# Nanobody variants against a Pseudomonadota polyketide cyclase

The starting design is a nanobody (VHH) that sits against a polyketide cyclase from Pseudomonadota, mainly through CDR3 and CDR2.

Target sequence: MSTDSQLEQNKAIVRDFFQKVFVEHEVDAGLLNFRPDYIQHNPMVPTGLEAVRAAFKQGIQNVSTEIKRIIAEGDLVVVHHHFKFDPASLGAAVIDIFRIENGKIAEHWDVMTPVPEKPNNNNSMF

Starting design: EVQLVESGGGLVKPGGSLRLSCAASGFTVSKHLMAWFRQAPGKEREFVSAIWVGGITLYVDSVKGRFTISRDNAKNSLYLQMNSLRAEDTAVYYCAASRNFFSYEMFMKYWGQGTLVTVSS

Here is the predicted structure of the unmutated complex.
């Protein structure tokens, strides 16, 4: 099995998670891509997969996201996307980093920057 | 019309306790992420604590073990029990609510006007 094949498989795992949760709103199905003991590094998110499941189910109908770029290297997948926390919001530019282990998401980091109403230049954040 | 109204602030000596309340109207507390933020004089507003719909809680490190967030769904209210208060806890405390699952300040849709807590000898 080549490294390129593994990178594509890793990206597919993350794409499937995004598709199922943020497009189809099938939270349980999307979270099958996660290890139950995955490690969360975002201090603004509750720890543990069951807490994340409950949180997603609470708010998923109001959020959406659009993947702009997805990059894989080694066991990491990096997703650049436009996240909206309700239909009327300008949303945020988000970078999510996932570590893949044995075909599952094992670890997660992110950064977010709100989309400004009055940007200082004409080049979008995307 | 949505409102969040904080109460329970005041002057307290170091080591003392206060209980903050936040009465909500126009929406259901049990169906929202509820949070407390605070703003000390001359500082940016900072996260203190949050409670998710499922009851999971999160605290900023500086208040862990001293502060307890809770809610009373029958009274449609949020609480913050603050024990072992320190001078650095002096701030205006704000109640906030979101339908989002993130506790970031930028995702809060509703905010109260704040209640002042002063910890001083």
């Amino acid at each position: 099995m080549s490294t390129d094949s593994q990178l594509e498989q890793n990206k597919a795992i993350v794409r499937d998670f995004f598709q199922k949760v943020f497009v189809e709103h099938e939270v349980d199905a999307g979270l099958l891509n996660f290890r139950p003991d995955y490690i969360q590094h975002n201090p603004m998110v509750p720890t543990g997969l069951e807490a994340v499941r409950a949180a997603f189910k609470q708010g998923i109908q109001n959020v959406s996201t659009e993947i702009k770029r997805i990059i894989a290297e080694g066991d990491l997948v990096v997703v650049h996307h436009h996240f909206k926390f309700d239909p009327a919001s300008l949303g945020a530019a988000v970078i999510d980093i996932f570590r893949i282990e044995n075909g599952k998401i094992a670890e997660h980091w992110d950064v977010m920057t709100p989309v400004p109403e009055k940007p200082n230049n004409n080049n979008s954040m995307f | 019309e949505v409102q969040l109204v904080e109460s329970g602030g005041g002057l307290v000596k170091p080591g003392g306790s206060l209980r903050l309340s936040c009465a909500a109207s126009g929406f259901t507390v049990s169906k929202h992420l509820m949070a407390w933020f605070r703003q000390a004089p001359g500082k940016e507003r900072e996260f203190v604590s949050a409670i998710w719909v499922g009851g999971i809680t999160l605290y900023v490190d500086s208040v862990k073990g001293r502060f307890t967030i809770s809610r009373d769904n029958a009274k449609n209210s949020l609480y913050l029990q603050m024990n072992s208060l320190r001078a650095e806890d002096t701030a205006v405390y704000y109640c906030a609510a979101s339908r989002n699952f993130f506790s970031y300040e930028m995702f809060m849709k509703y905010w109260g006007q704040g209640t002042l807590v002063t910890v001083s000898s």

Residues are numbered sequentially along each chain, not by an antibody scheme. In CDR3, F101 lies against target A55, F56 and V63, while F102, Y104, M106 and F107 gather around target M112. CDR2 covers target P46, A51, A55 and Q58, and framework residue F47 joins L58 of CDR2 on target M44.

All structures and outcomes here are computed predictions, not measurements. Each variant is compared with its parent, the best design so far.

## 1. R99→T/F107→I

In CDR3, R99 grazes target Q58, G59 and N62, and F107 packs against target F83, F85 and M112. Should both edits be made, recognition of the target is predicted to deteriorate, so the parent stays. The variant has no reliable pose. Losing an aromatic ring from a hydrophobic patch is a plausible cause, though either edit could be responsible.

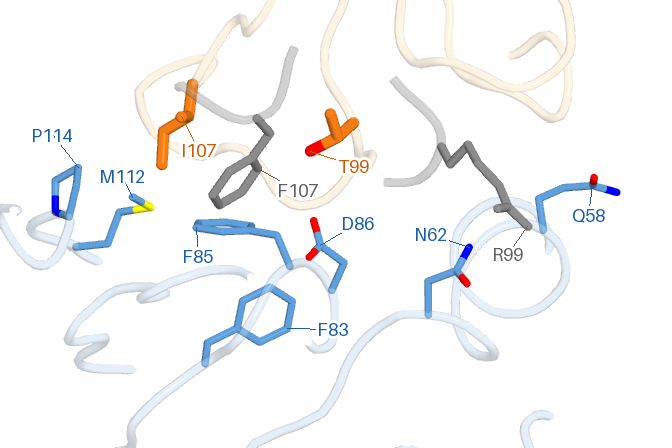
R99→T/F107→I near target Q58, N62, F83, F85 and M112, with old side chains gray, new ones orange and target residues blue. Only one of the repeated predictions is pictured each time, with dashes for its possible hydrogen bonds; the text follows the consensus of the predictions, so the two can differ.

## 2. I56→F/S103→A

I56 in CDR2 rests on target P46 and A51, and S103 in CDR3 hydrogen-bonds to the backbone of target M44. In simulations of the complex, this variant is predicted to bind more favorably than the parent, and it takes over that role. Binder F56 keeps the same partners, and A103 bonds to target M44 backbone to backbone. The ring may cover the nonpolar surface more fully, but neither edit is tested alone.

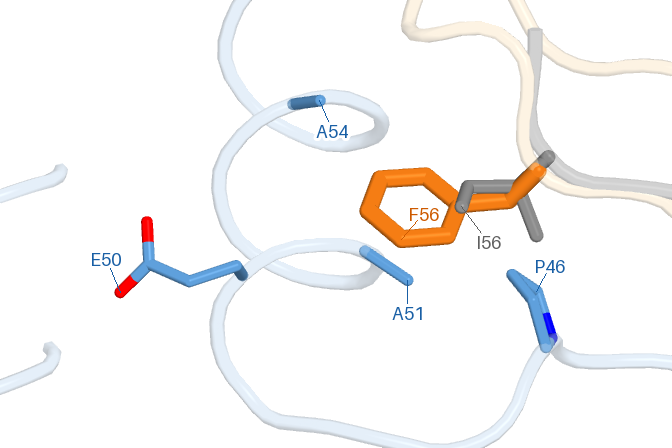
I56→F beside target P46, E50, A51 and A54.

## 3. R99→K/F102→L

R99 skims target Q58, G59 and N62, while F102, also in CDR3, lies against target V45 and F83. Following these edits, the binder is expected to hold the target more tightly, and both are carried forward. K99 packs against target N62 and makes a backbone hydrogen bond to it. L102 only brushes target M44, V45 and M112, and binder A103 loses its backbone bond. The gain at target N62 may outweigh those losses.

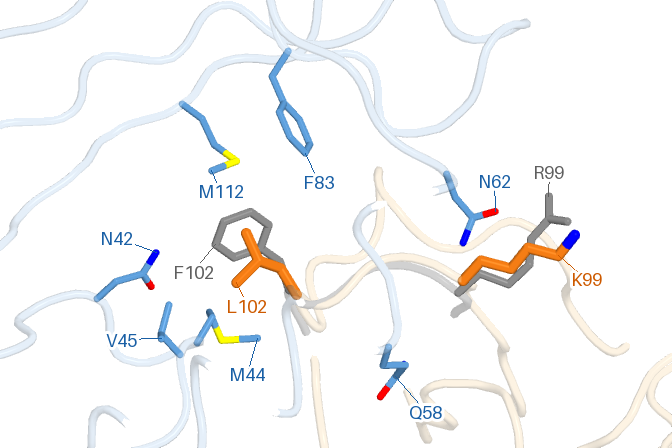
R99→K/F102→L with target M44, V45, Q58, N62 and F83.

## 4. V53→T/Y104→E

V53 in CDR2 meets target Q58 through packing and a backbone hydrogen bond. Y104 in CDR3 hydrogen-bonds to target N42 and lies against target M44 and M112. With these edits, predicted recognition is about the same, and the parent stays.

Both new residues preserve those contacts, and binder N100 gains packing with target F85. This may offset the cost of placing E104 near the like charge of target D110.

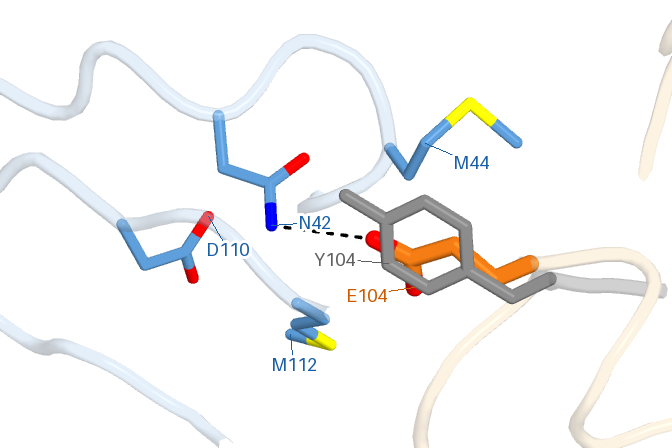
Y104→E among target N42, M44, D110 and M112.

## 5. S98→R/F101→M

In CDR3, S98 lightly touches target Q58, and F101 nestles among target F22, A55, F56, G59, V63 and F83. The modelled variant binds far less favorably than the parent and is dropped. It cannot be placed with confidence. A flexible methionine may fill this aromatic pocket poorly, and arginine may crowd the loop's base.

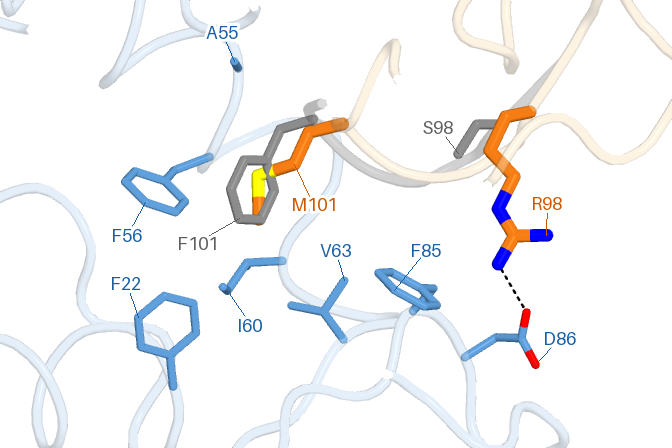
S98→R/F101→M with target F22, A55, F56 and V63.

## 6. Y104→I

Y104 pairs a hydrogen bond to target N42 with packing against target M44 and M112. Following this edit, the binder is predicted to bind less tightly, so tyrosine stays. I104 still meets both methionines, but its side chain cannot hydrogen-bond, which suggests that the link to target N42 matters.

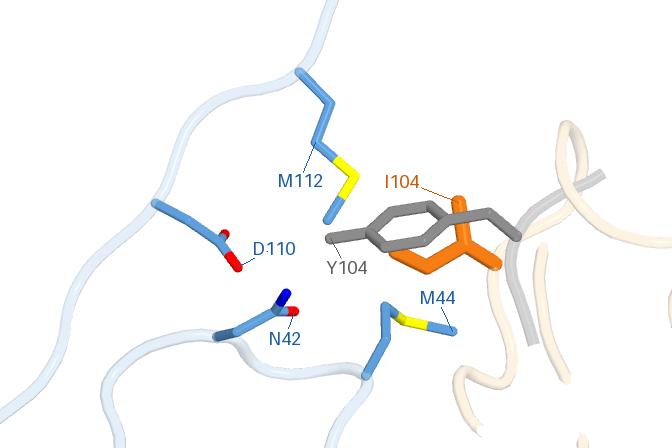
Y104→I beside target N42, M44, D110 and M112.

## 7. M106→I

M106 in CDR3 reaches across target F85, A92, M112 and P114. Should it become isoleucine, recognition is expected to continue about unaltered, and the parent is retained. I106 contacts only target P114, so a shorter hydrophobic side chain seems to be enough.

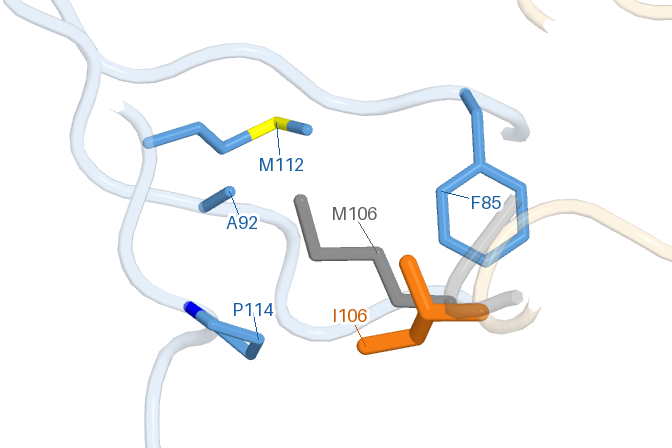
M106→I near target F85, A92, M112 and P114.

## 8. L33→V/N100→P

L33 in CDR1 grazes target Q58, to which N100 in CDR3 makes a backbone hydrogen bond. In simulations, this variant is predicted to bind far less favorably than the parent, and it is set aside. No dependable pose emerges. Proline lacks an amide hydrogen and restricts the backbone, so it may disrupt the bond or the loop's shape, although valine could contribute too.

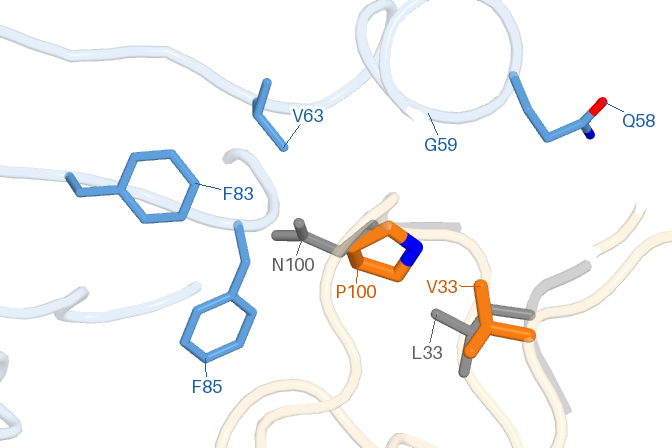
L33→V/N100→P with target Q58, G59, V63, F83 and F85.

## 9. L102→I/Y104→F

L102 brushes target M44, V45 and M112, while Y104 packs against both methionines and bonds to target N42. After these edits, predicted binding is weaker, and neither is kept.

I102 packs against target V45 and binder A103 regains its backbone bond to target M44, but binder F101 loses target G59. F104 retains its packing without the hydrogen bond. The missing hydroxyl is a likely cause, consistent with Y104→I.

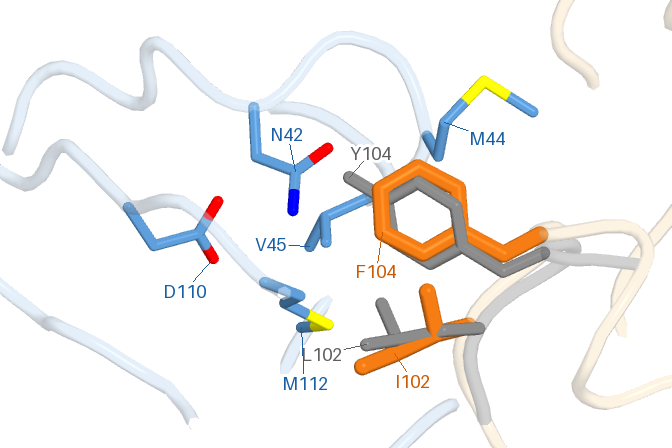
L102→I/Y104→F among target N42, M44, V45 and M112.

## 10. V53→I/Y104→K

V53 packs against and bonds to target Q58, and Y104 engages target N42, M44 and M112. Should both be replaced in this way, recognition is predicted to deteriorate sharply, so the parent stands.

There is no trustworthy pose to explain this. Lysine might seem a match for nearby target D110, but its charge may be poorly accommodated beside the methionines, or the larger I53 may fit badly.

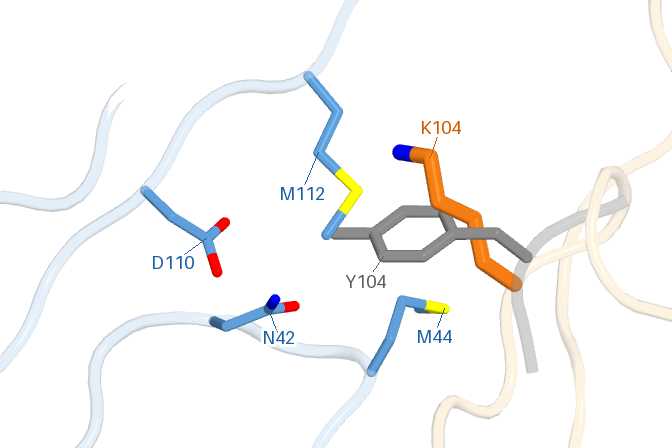
Y104→K near target N42, M44, D110 and M112.

## 11. M106→G

M106 covers target F85, A92, M112 and P114. In the modelled complex, the glycine variant is expected to bind less favorably than the parent, and it is not kept. G106 makes no lasting contact, and binder F107 loses target F83, although binder N100 gains target F85. Read alongside M106→I, this suggests that the position needs some hydrophobic bulk, perhaps also to steady the loop.

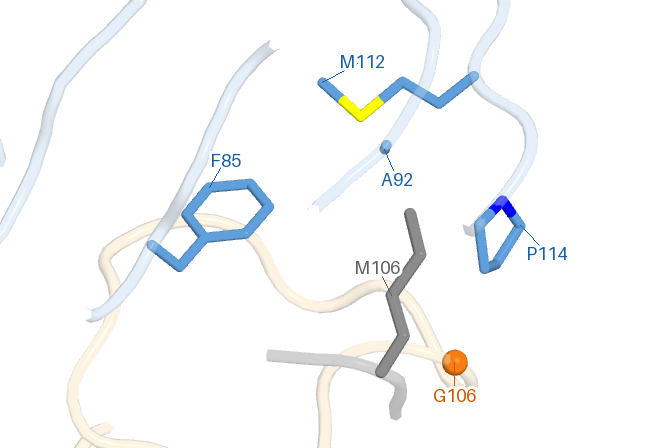
M106→G beside target F85, A92, M112 and P114.

## 12. N100→A/A103→H

N100 bonds through its backbone to target Q58, and A103 just reaches target M44. Following these edits, the binder is expected to bind far less tightly, and both are discarded. Its placement is uncertain. Histidine may be too large for a spot that accepts serine or alanine, or the loop may depend on the asparagine.

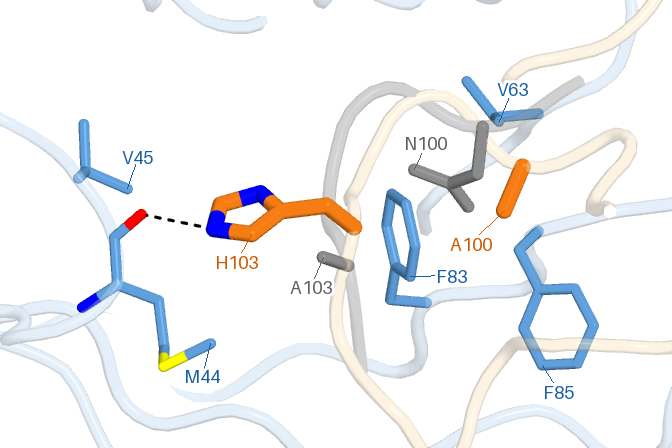
N100→A/A103→H with target M44, V45, V63, F83 and F85.

## 13. L33→V

L33 makes only glancing contact with target Q58. Should it alone be shortened, predicted recognition deteriorates, so leucine stays. V33 still grazes target Q58 and binder L102 gains packing with target F83, so the contacts do not explain the loss. The drop is smaller than in variant 8, implying that N100→P adds a penalty there.

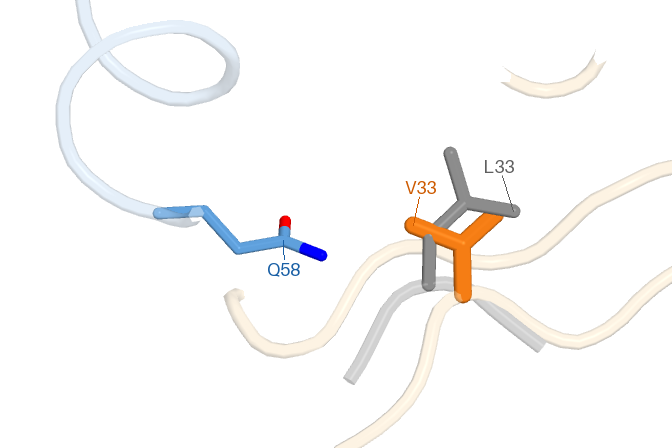
L33→V beside target Q58.

## 14. K99→Y/F101→I

K99 packs against and bonds to target N62, and F101 fills the pocket lined by target F22, A55, F56, G59, V63 and F83. In simulations, this variant is predicted to bind less favorably than the parent, which is retained.

Y99 still touches target N62, but its backbone bond moves to target Q58, and binder V53 and N100 lose theirs. I101 reaches only target A55 and F56. Both an underfilled pocket and the rearranged bonds may contribute.

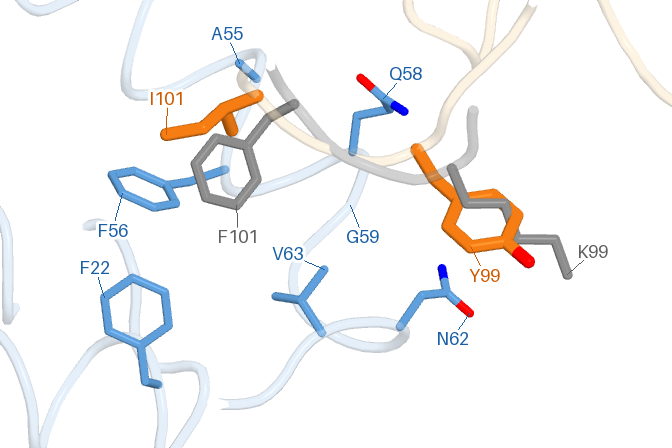
K99→Y/F101→I with target F22, A55, F56, Q58 and N62.

## 15. K99→F/N100→M

K99 and N100 make backbone hydrogen bonds to target N62 and Q58, respectively. Following these edits, computed binding is weaker, and the parent stays.

M100 keeps its bond and adds packing with target V63, F83 and F85, while F99 merely skims target Q58 and G59. Binder V53 loses its bond, and binder F101 loses target G59 and V63. The added hydrophobic contact seems to come at the expense of existing anchors.

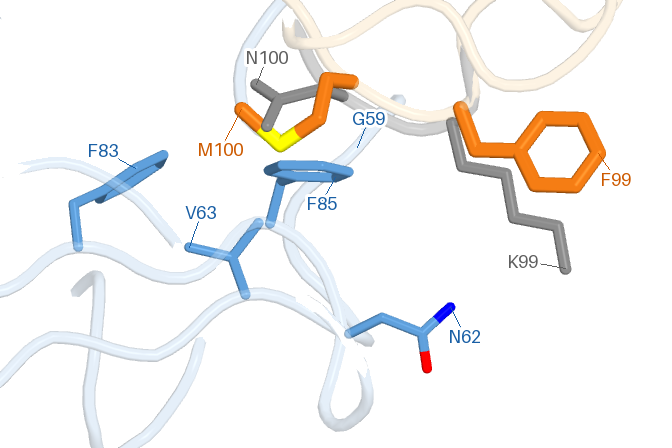
K99→F/N100→M near target G59, N62, V63, F83 and F85.

## 16. S98→T

S98, at the base of CDR3, lightly touches target Q58. Should it become threonine, recognition is predicted to improve, and the edit is carried forward. T98 touches target Q58 just as lightly, so its contacts offer no explanation. Its branched side chain may help hold the loop in shape.

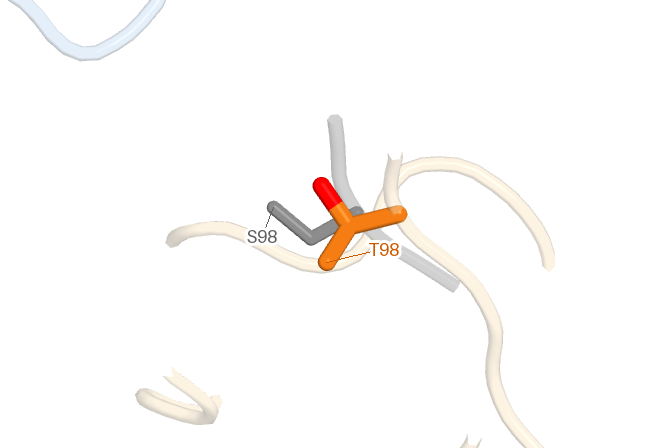
S98→T, with no target residue close enough to be drawn.

## What the target favors

The best design overall carries I56→F/S98→T/R99→K/F102→L/S103→A. Its predicted binding is far better than that of the starting design, and its interface is modelled with moderate confidence.

Final design: EVQLVESGGGLVKPGGSLRLSCAASGFTVSKHLMAWFRQAPGKEREFVSAIWVGGFTLYVDSVKGRFTISRDNAKNSLYLQMNSLRAEDTAVYYCAATKNFLAYEMFMKYWGQGTLVTVSS

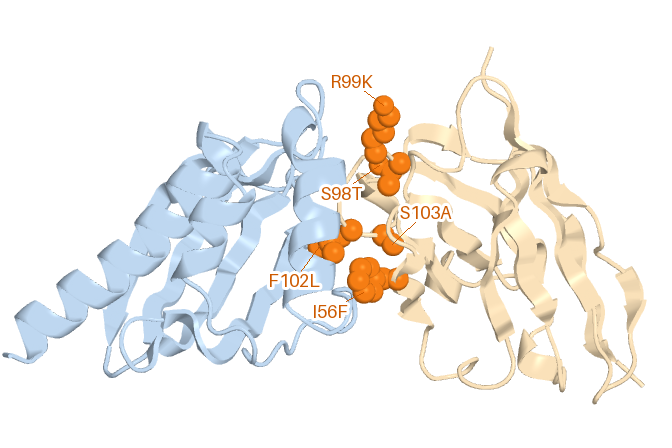
The whole final complex, with the target pale blue, the binder pale orange and side chains that differ from the start as orange spheres.

The predictions favor a hydrophobic CDR3 core, with F101 in the pocket around target F22, F56 and V63, and F107 against target F83, F85 and M112. Binder position 106 accepts methionine or isoleucine. Around this core, binder F47 and L58 cover target M44, while binder W52 and F56 meet the helical surface at target A51, A54 and A55.

Polar contacts appear to position these groups. Binder position 104 does best with a side chain that hydrogen-bonds to target N42, as tyrosine does and glutamate does in one paired variant. The backbones of binder V53 and N100 hold target Q58. Leucine is favored at binder position 33 and threonine at 98, whereas binder F56 with A103, and K99 with L102, are supported only as pairs.

On the binder, the predictions disfavor glycine at 106, valine at 33 and purely nonpolar side chains at 104. Paired edits also argue, less directly, against replacing F101, F107 or N100, especially N100 with proline, and against aromatics at 99, bulky residues at 98 or 103, and lysine at 104.